# Side-chain swaps in a minibinder against epoxyqueuosine reductase QueH

The target was the bacterial epoxyqueuosine reductase QueH.

Target sequence: MKLLLHMCCGPCACYPVKKLRAEGIEPTGYFFNPNIHPYQEWEARLQTAKEFARKASMEIRAEETYQMRDFLKKALPAESLPNGRCTMCYTWRLEQTARYAAEQGFDAFASTLFYSIYQQHDLMKKTAEHFAVRYGIAFHYEDFRPGWQEGIDISHALGLYRQPYCGCIFSEEERYSRALRKQQKKDNRAKKRARLAALQKEQEEAGRTKTRA

Starting binder: QSSSGLSADEYDQLIADAYQEIHEATQKHENDPDKDSPAVKAKYDKFISNELDKIFKLRDERSGAAKAAQ

Predicted structure:
């Protein structure tokens, strides 16, 4: 079976490629991620996907056009809508993968999107099945989520560049706002500890003042 | 008023609205007490497929309108 595997990033492919190979399937990687910004982040993720493919002795195809403007044109009308942006985003990536696989003579397509524990797995599966019918190509469904930790361990062992967000500028904002709230909680605990230490020091000084007086 | 009279921005908004409908339907399905029944799954799957087909048609119309305007 000639399988095209959509790669959202290098680290996200580590477990899926291992699992597919254990099943006797040799995938060709496909990097198409118009959601990634800014340019330096997109370039880093593209180069990391190529680095993984080289280290794994796997063929890779890539859409090497930075598509921030096209992404924003699609994303901005949905900006205020809950998760409509992400639905657009993975629909675009799954459709492009299905179309490219059909046009290039692959037997089937799959995606490392199904490795994510954070995405709407069942909606993505339905979406991929829809485009499989539309483009006359098989969708090779696998649930890669059970290998989430194993994929992380492989990516660390390979020294791959890792980021904690999907790559889009809206997700970057959402991610780091939550990180600021976590830092505020840590700062509040540190202030409480400093206050308790100061109270203890005042008690010790009061004991010394009592001796001197 | 012909549907071919829509601007690129109006097509883009209709497409965005369809993606939002898909997302909302997915949330309604997840919250459905009978979400695992074949009939309920088939209902939501049909709605999602219809919205994906609408998006494809809107994109095709958008592309044709842009070409005709040249």

All structures and outcomes below were predicted by computation, and none was measured in a laboratory.

## Thr26Ser

Thr26, in the binder's first helix, lay against target Leu123. Predicted binding improved with Thr26Ser, and this design became the parent for subsequent swaps. Serine kept the Leu123 contact. Losing a methyl group may have eased the fit, although the contacts showed no clear cause.

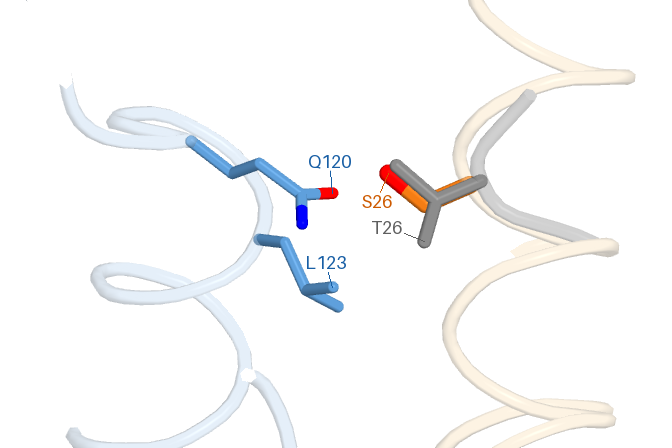
Thr26Ser beside target Gln120 and Leu123, with the old side chain gray, the new one orange and target residues blue. In every panel, a dashed line is a polar contact in that particular model; some don't hold up in repeat predictions, and the text doesn't count them.

## Asp36Asn

Binder Asp36 sat in a loop without lasting target contact. The Asp36Asn variant was predicted to bind about as strongly as the parent, which was retained. Asparagine also stayed clear of the target, so the charge here probably mattered little.

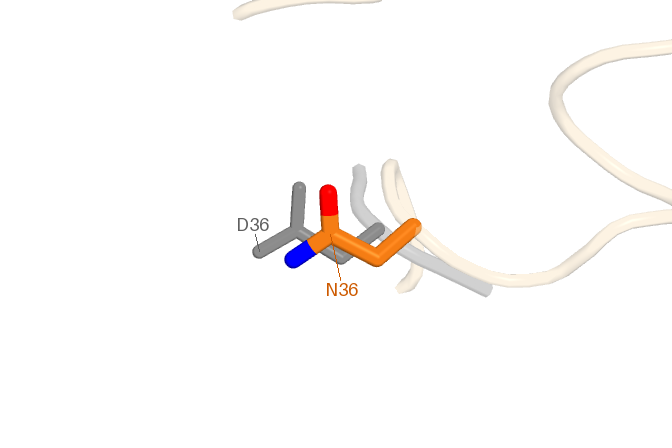
Asp36Asn, with no target residue near enough to draw.

## Gln27His and Phe56Leu

Binder Gln27 grazed target Gln120, while Phe56, in the second helix, rested against target Arg134. Modelled binding stayed level, and neither swap was kept. His27 made no persistent contact. Leu56 met target Phe131 and Arg134, but binder Asp53 lost its salt bridge to Arg134, so the changes may have cancelled.

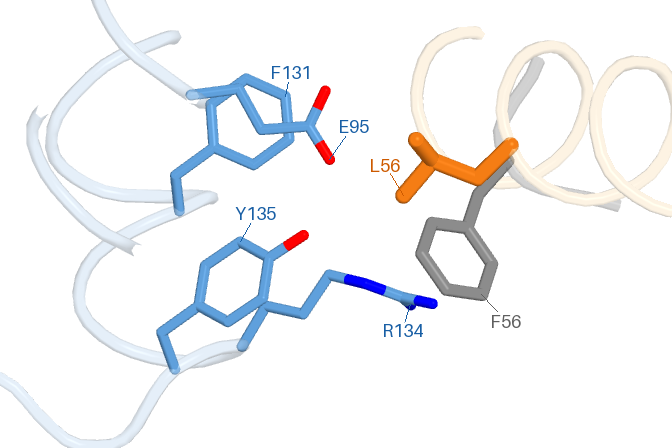
Phe56Leu among target Glu95, Phe131, Arg134 and Tyr135.

## Asp17Lys, Leu52Pro and Asp53Asn

Binder Asp17 brushed target Leu81, and Leu52 lay against target Thr127 and His130. Binder Asp53 hydrogen-bonded to His130 and paired with Arg134. Following these swaps, the predicted complex was far less stable, and the parent stood. The binder could not be placed reliably. Proline may have distorted the second helix, and asparagine cannot form a salt bridge, but the effects were not separated.

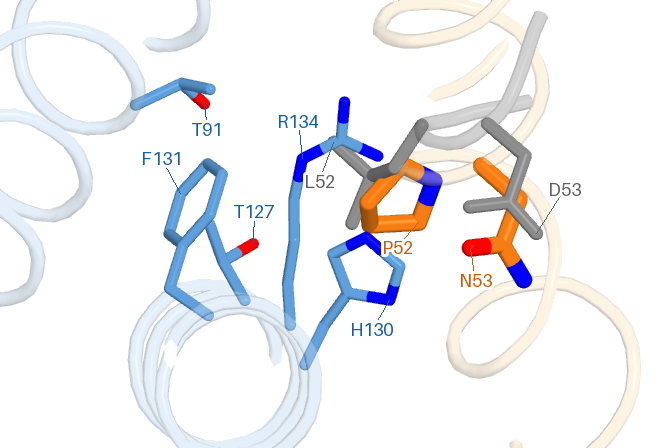
Leu52Pro and Asp53Asn near target Thr91, Thr127, His130, Phe131 and Arg134.

## Asp17Ser, Asp45Gly and Arg59Met

Binder Asp17 skimmed target Leu81, while Asp45 and Arg59 formed salt bridges with target Lys126 and Glu95, respectively. Predicted affinity was on par with the parent, which remained. Ser17, Gly45 and Met59 only grazed target Leu81, Lys126 and Lys74, respectively. New packing, of binder Asp12 against Pro77 and Phe56 against Glu95 and Phe131, perhaps offset the lost bridges.

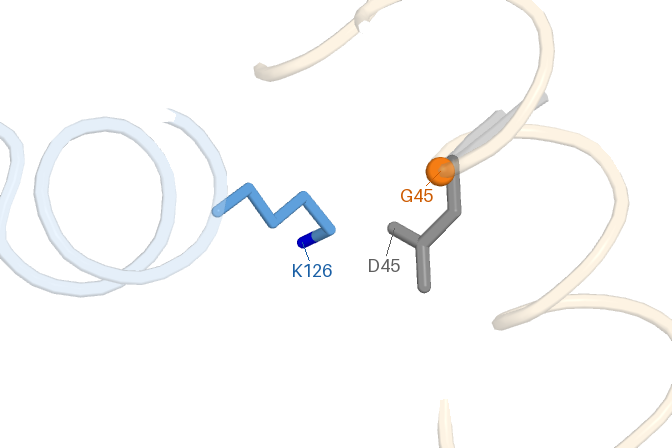
Asp45Gly beside target Lys126.

## Lys28Arg and Ser49Asp

Binder Lys28 lay clear of the target, and Ser49, in the second helix, hydrogen-bonded to target Lys126. Computed binding moved upward, and this design became the parent. Arg28 remained out of contact, whereas Asp49 formed a salt bridge with Lys126 and a hydrogen bond with target His130. A carboxylate suits both partners, making Asp49 the likelier contributor, though it was not tested alone.

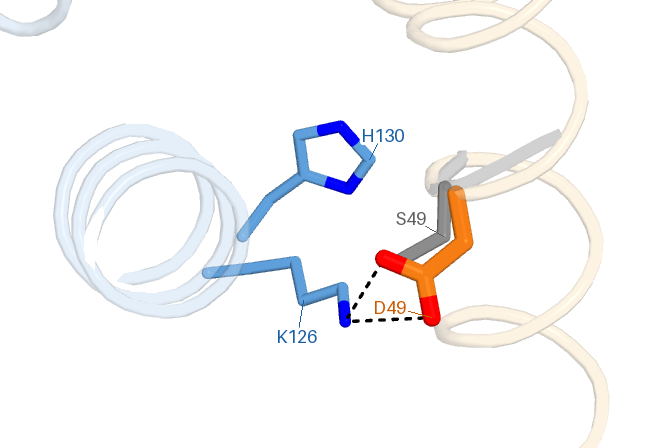
Ser49Asp beside target Lys126 and His130, with the old binder overlaid on the new pose.

## Asp17Gln and Asp36Asn

Binder Asp17 lightly touched target Leu81, and Asp36 lay away from the interface. Predicted binding held with these swaps, and the parent was unchanged. Gln17 was equally peripheral and Asn36 found no partner, suggesting that neither charge contributed much.

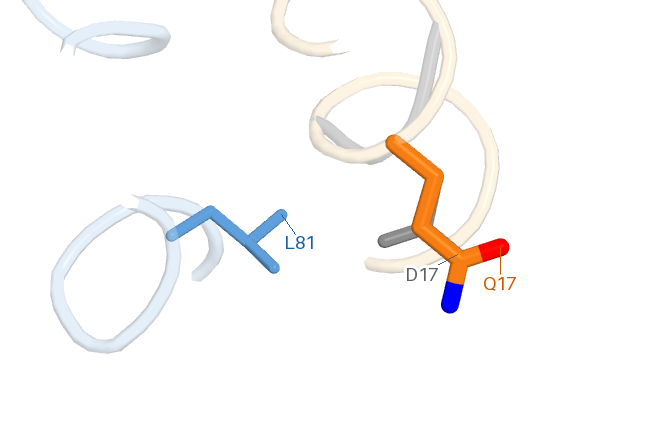
Asp17Gln near target Leu81, with the old binder overlaid on the new pose.

## Tyr19Met and Phe56Lys

Binder Tyr19, in the first helix, covered target Gly84, Thr87, Met88 and Thr91, while Phe56 leaned on target Arg134. The variant was predicted to bind far less strongly and was discarded. Met19 no longer reached Gly84, Lys56 still met Arg134, and binder Ile48 lost target Leu123. Replacing either ring with a flexible chain could have loosened the fit.

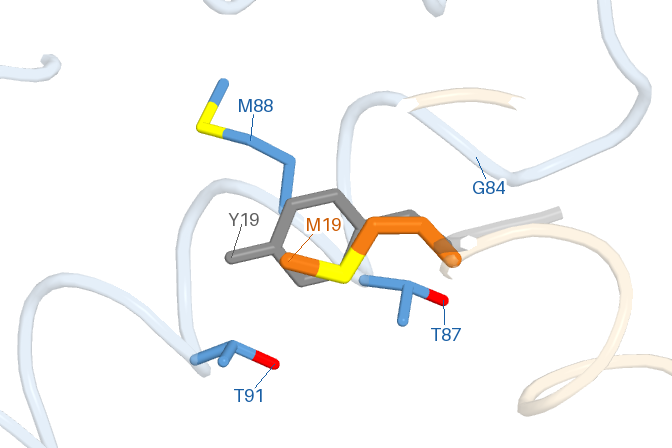
Tyr19Met against target Gly84, Thr87, Met88 and Thr91.

## Glu30Gln and Asp49Gly

Binder Glu30 sat near the similarly charged target Asp122, and Asp49 engaged target Lys126 and His130. Modelled binding dropped, so the parent was kept. Gln30 hydrogen-bonded to Asp122, but Gly49 only brushed His130. Losing the carboxylate, and placing flexible glycine in a helix, probably outweighed the gains, which included a bridge from binder Asp45 to Lys126.

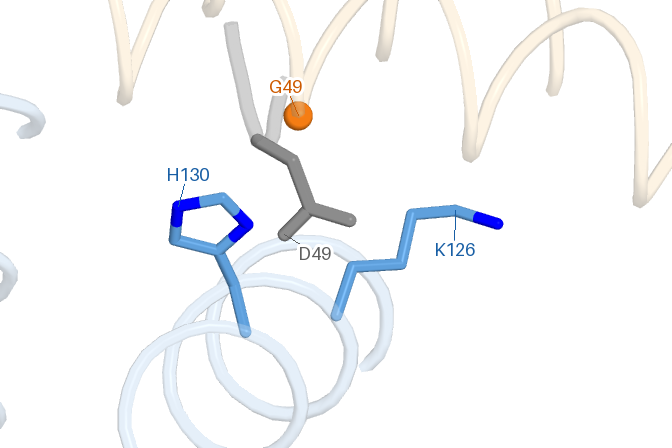
Asp49Gly beside target Lys126 and His130.

## Ile48Leu and Arg59Lys

Binder Ile48 lay against target Leu123 and Lys126, and Arg59 paired with target Glu95. Following these swaps, the computed complex was less stable, and neither was kept. Both new residues preserved those contacts. However, Lys126 exchanged its salt bridge with binder Asp49 for one with Asp45, and binder Lys41 came close to its positive charge. This rearrangement may explain the decline.

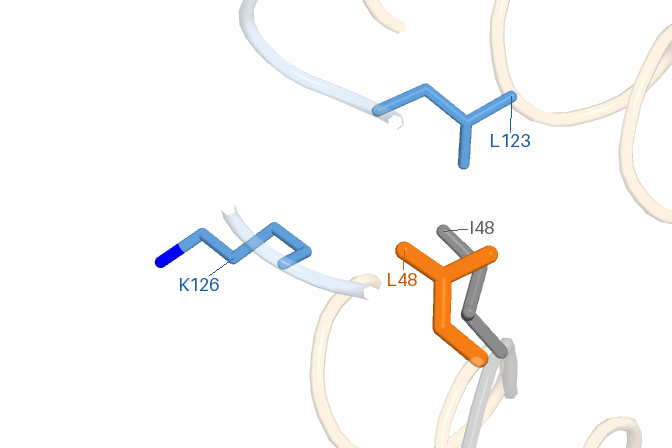
Ile48Leu against target Leu123 and Lys126.

## Phe56Lys

Binder Phe56 rested against target Arg134. This swap alone gave parity in predicted affinity and was not adopted. Lys56 kept the contact, presumably through its aliphatic stem. Binder Leu52 gained a backbone hydrogen bond to Arg134, while the positive charge of binder Arg59 drew near that arginine. The ring appeared dispensable, pointing to Tyr19Met, alone or in combination, in the earlier large loss.

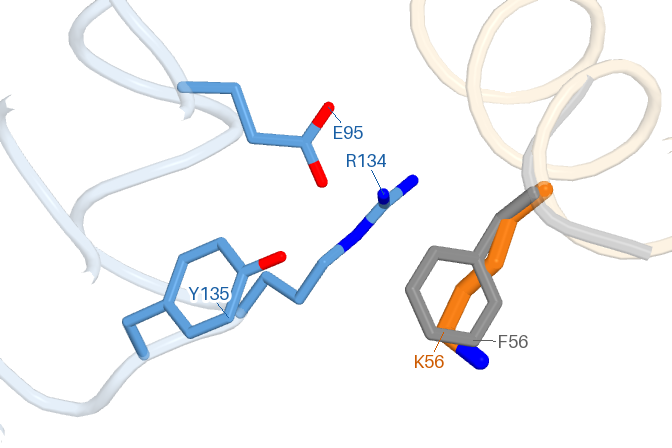
Phe56Lys among target Glu95, Arg134 and Tyr135.

## Asp17Gln

Binder Asp17 made glancing contact with target Leu81. Computed binding moved in neither direction, and the parent stayed. Gln17 touched Leu81 just as lightly, consistent with a position at the rim of the interface.

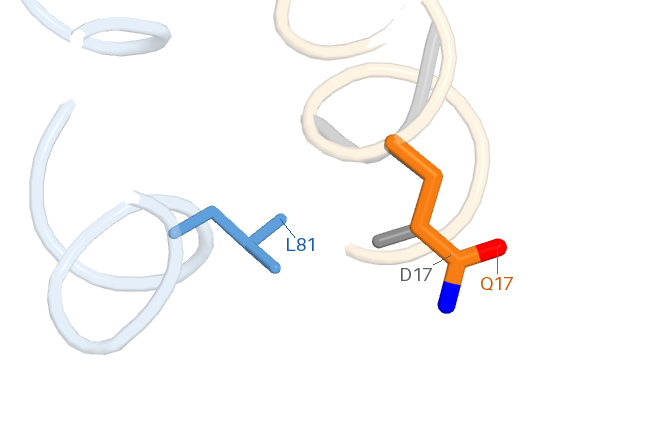
Asp17Gln near target Leu81.

## Gln20Arg, Asp49Gln and Arg59Gln

Binder Gln20 lay against target Leu81 and hydrogen-bonded to the Gly84 backbone. Binder Asp49 engaged target Lys126 and His130, and Arg59 paired with Glu95. Predicted binding worsened greatly, and the design was dropped. No dependable placement emerged, so new contacts could not be assessed. Removing the charges behind both salt bridges, or crowding the target loop with arginine, could have been responsible.

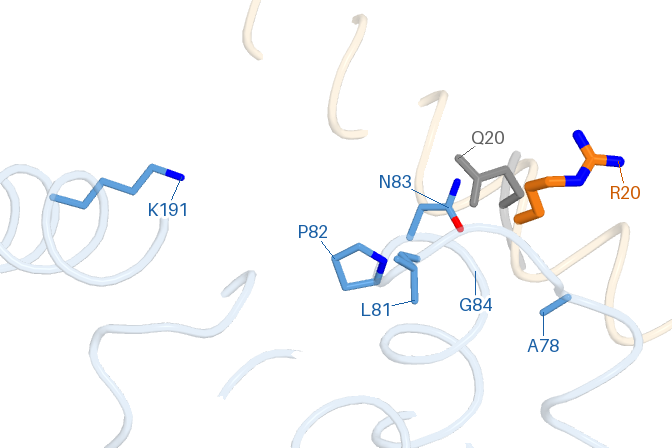
Gln20Arg near target Ala78, Leu81, Pro82, Asn83, Gly84 and Lys191.

## Asp12Trp, Tyr19His and His23Thr

Binder Asp12 grazed target Lys73 and Pro77, and Tyr19 covered Gly84, Thr87, Met88 and Thr91. Binder His23 touched target Asn83 and hydrogen-bonded to Gln120. The variant was expected to bind about as strongly as the parent and did not replace it. Thr23 preserved the histidine's contacts, and His19 kept all of the tyrosine's except Gly84. Trp12 settled against target Lys73 and Lys74, possibly compensating for contacts lost by binder Gln13, Ala16 and Ile48.

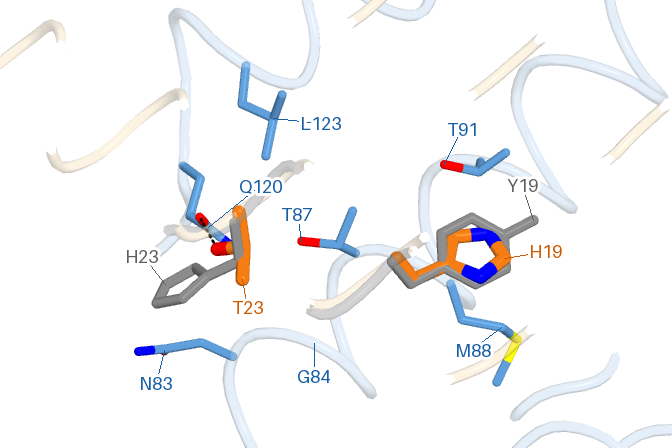
Tyr19His and His23Thr near target Asn83, Gly84, Thr87, Met88, Thr91, Gln120 and Leu123.

## Asn31Ala, Tyr44Phe and Phe56Lys

Binder Asn31 and Tyr44 had no lasting target contacts, while Phe56 met target Arg134. Modelled binding rose, and all three swaps entered the parent. Ala31 stayed clear and Lys56 kept Arg134, but Phe44 now reached target Leu123, a good match for a nonpolar ring. Binder Lys35 paired with target Asp122, and Asp49 and Leu52 gained packing against His130 and Thr127, respectively. Since Phe56Lys alone had been neutral, the gain probably involved one or both of the other swaps.

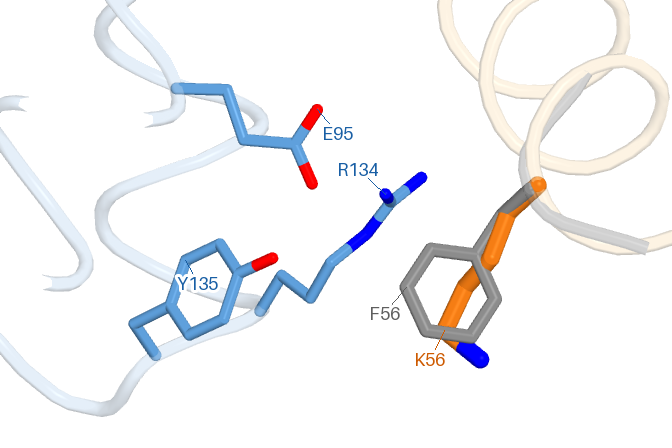
Phe56Lys beside target Glu95, Arg134 and Tyr135.

## Gln20Tyr and Asp49Leu

Binder Gln20 skimmed target Asn83 and Gly84, while Asp49 bridged to Lys126 and hydrogen-bonded to His130. Following these swaps, the predicted complex was much less stable, and the parent was retained. Tyr20 met target Leu81, and Leu49 touched Lys126 and His130 without polar bonds. Binder Asp45 took over the Lys126 bridge, but Lys35 lost target Asp122 and Leu52 lost its backbone bond to Arg134. Nonpolar packing seemed a poor substitute for the carboxylate, though Tyr20 may also have contributed.

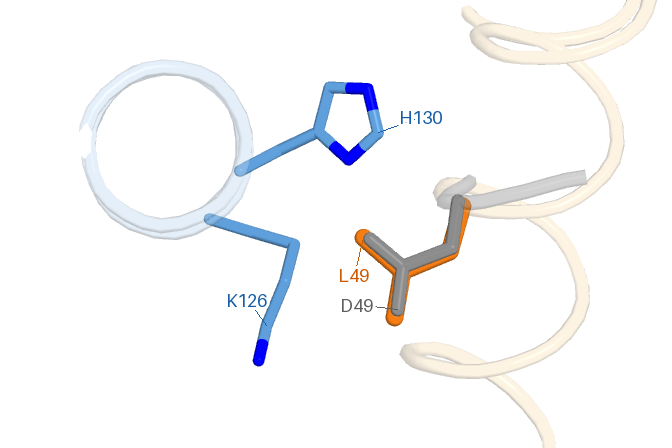
Asp49Leu against target Lys126 and His130.

## Tyr19Met

Binder Tyr19 lay across target Gly84, Thr87, Met88 and Thr91. The swap brought a loss in predicted affinity and was not kept. Met19 retained all but Gly84. Histidine had also missed Gly84 without an overall penalty, so a flat ring may matter more than that contact, although His19 came with other swaps.

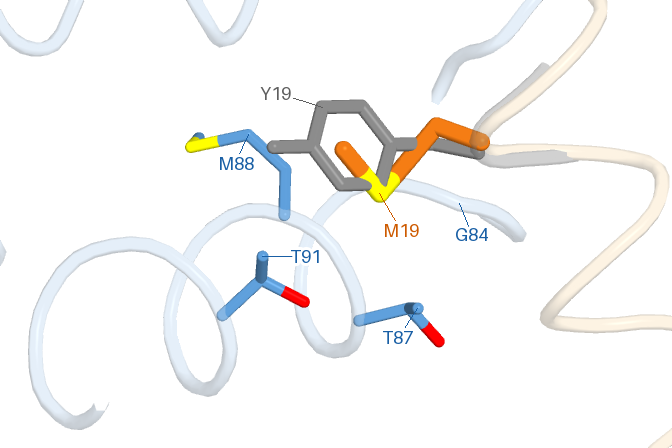
Tyr19Met beside target Gly84, Thr87, Met88 and Thr91.

## Final design

The best design carried Thr26Ser, Lys28Arg, Asn31Ala, Tyr44Phe, Ser49Asp and Phe56Lys. It was predicted to bind far better than the starting binder, with a confidently modelled interface.

Final binder: QSSSGLSADEYDQLIADAYQEIHEASQRHEADPDKDSPAVKAKFDKFIDNELDKIKKLRDERSGAAKAAQ

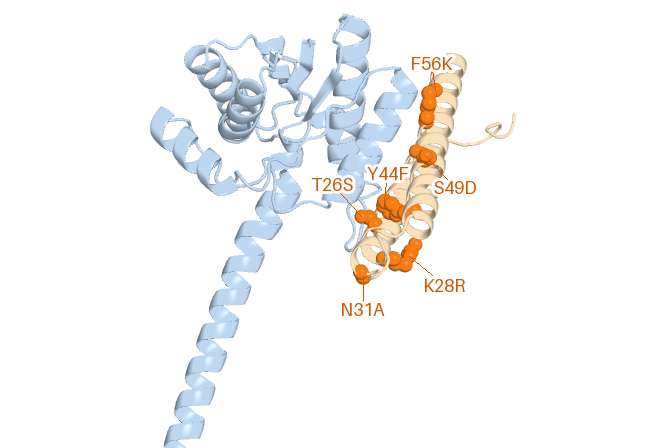
The final complex, with the target pale blue, the binder pale orange and side chains that differ from the start as orange spheres.

## What the predictions favored

On the binder's first helix, the predictions favored an aromatic ring at position 19, over target Thr87, Met88 and Thr91. They also favored serine over threonine at 26, where it finally hydrogen-bonded to target Gln120. Binder Ile22, Phe44 and Ile48 provided nonpolar packing around target Leu123.

On the second helix, they favored aspartate at 49, facing target Lys126 and His130. Every design that replaced it had weaker predicted binding, although each carried other swaps. The best design also kept Leu52 against target Thr127 and His130, with salt bridges from binder Lys35, Asp53 and Arg59 to target Asp122, Arg134 and Glu95, respectively. Binder positions 17, 36 and 56 appeared tolerant.

The predictions argued against methionine at 19 and, from combined swaps only, against an uncharged residue at 49, proline at 52, bulky residues at 20 and the pairing of Leu48 with Lys59.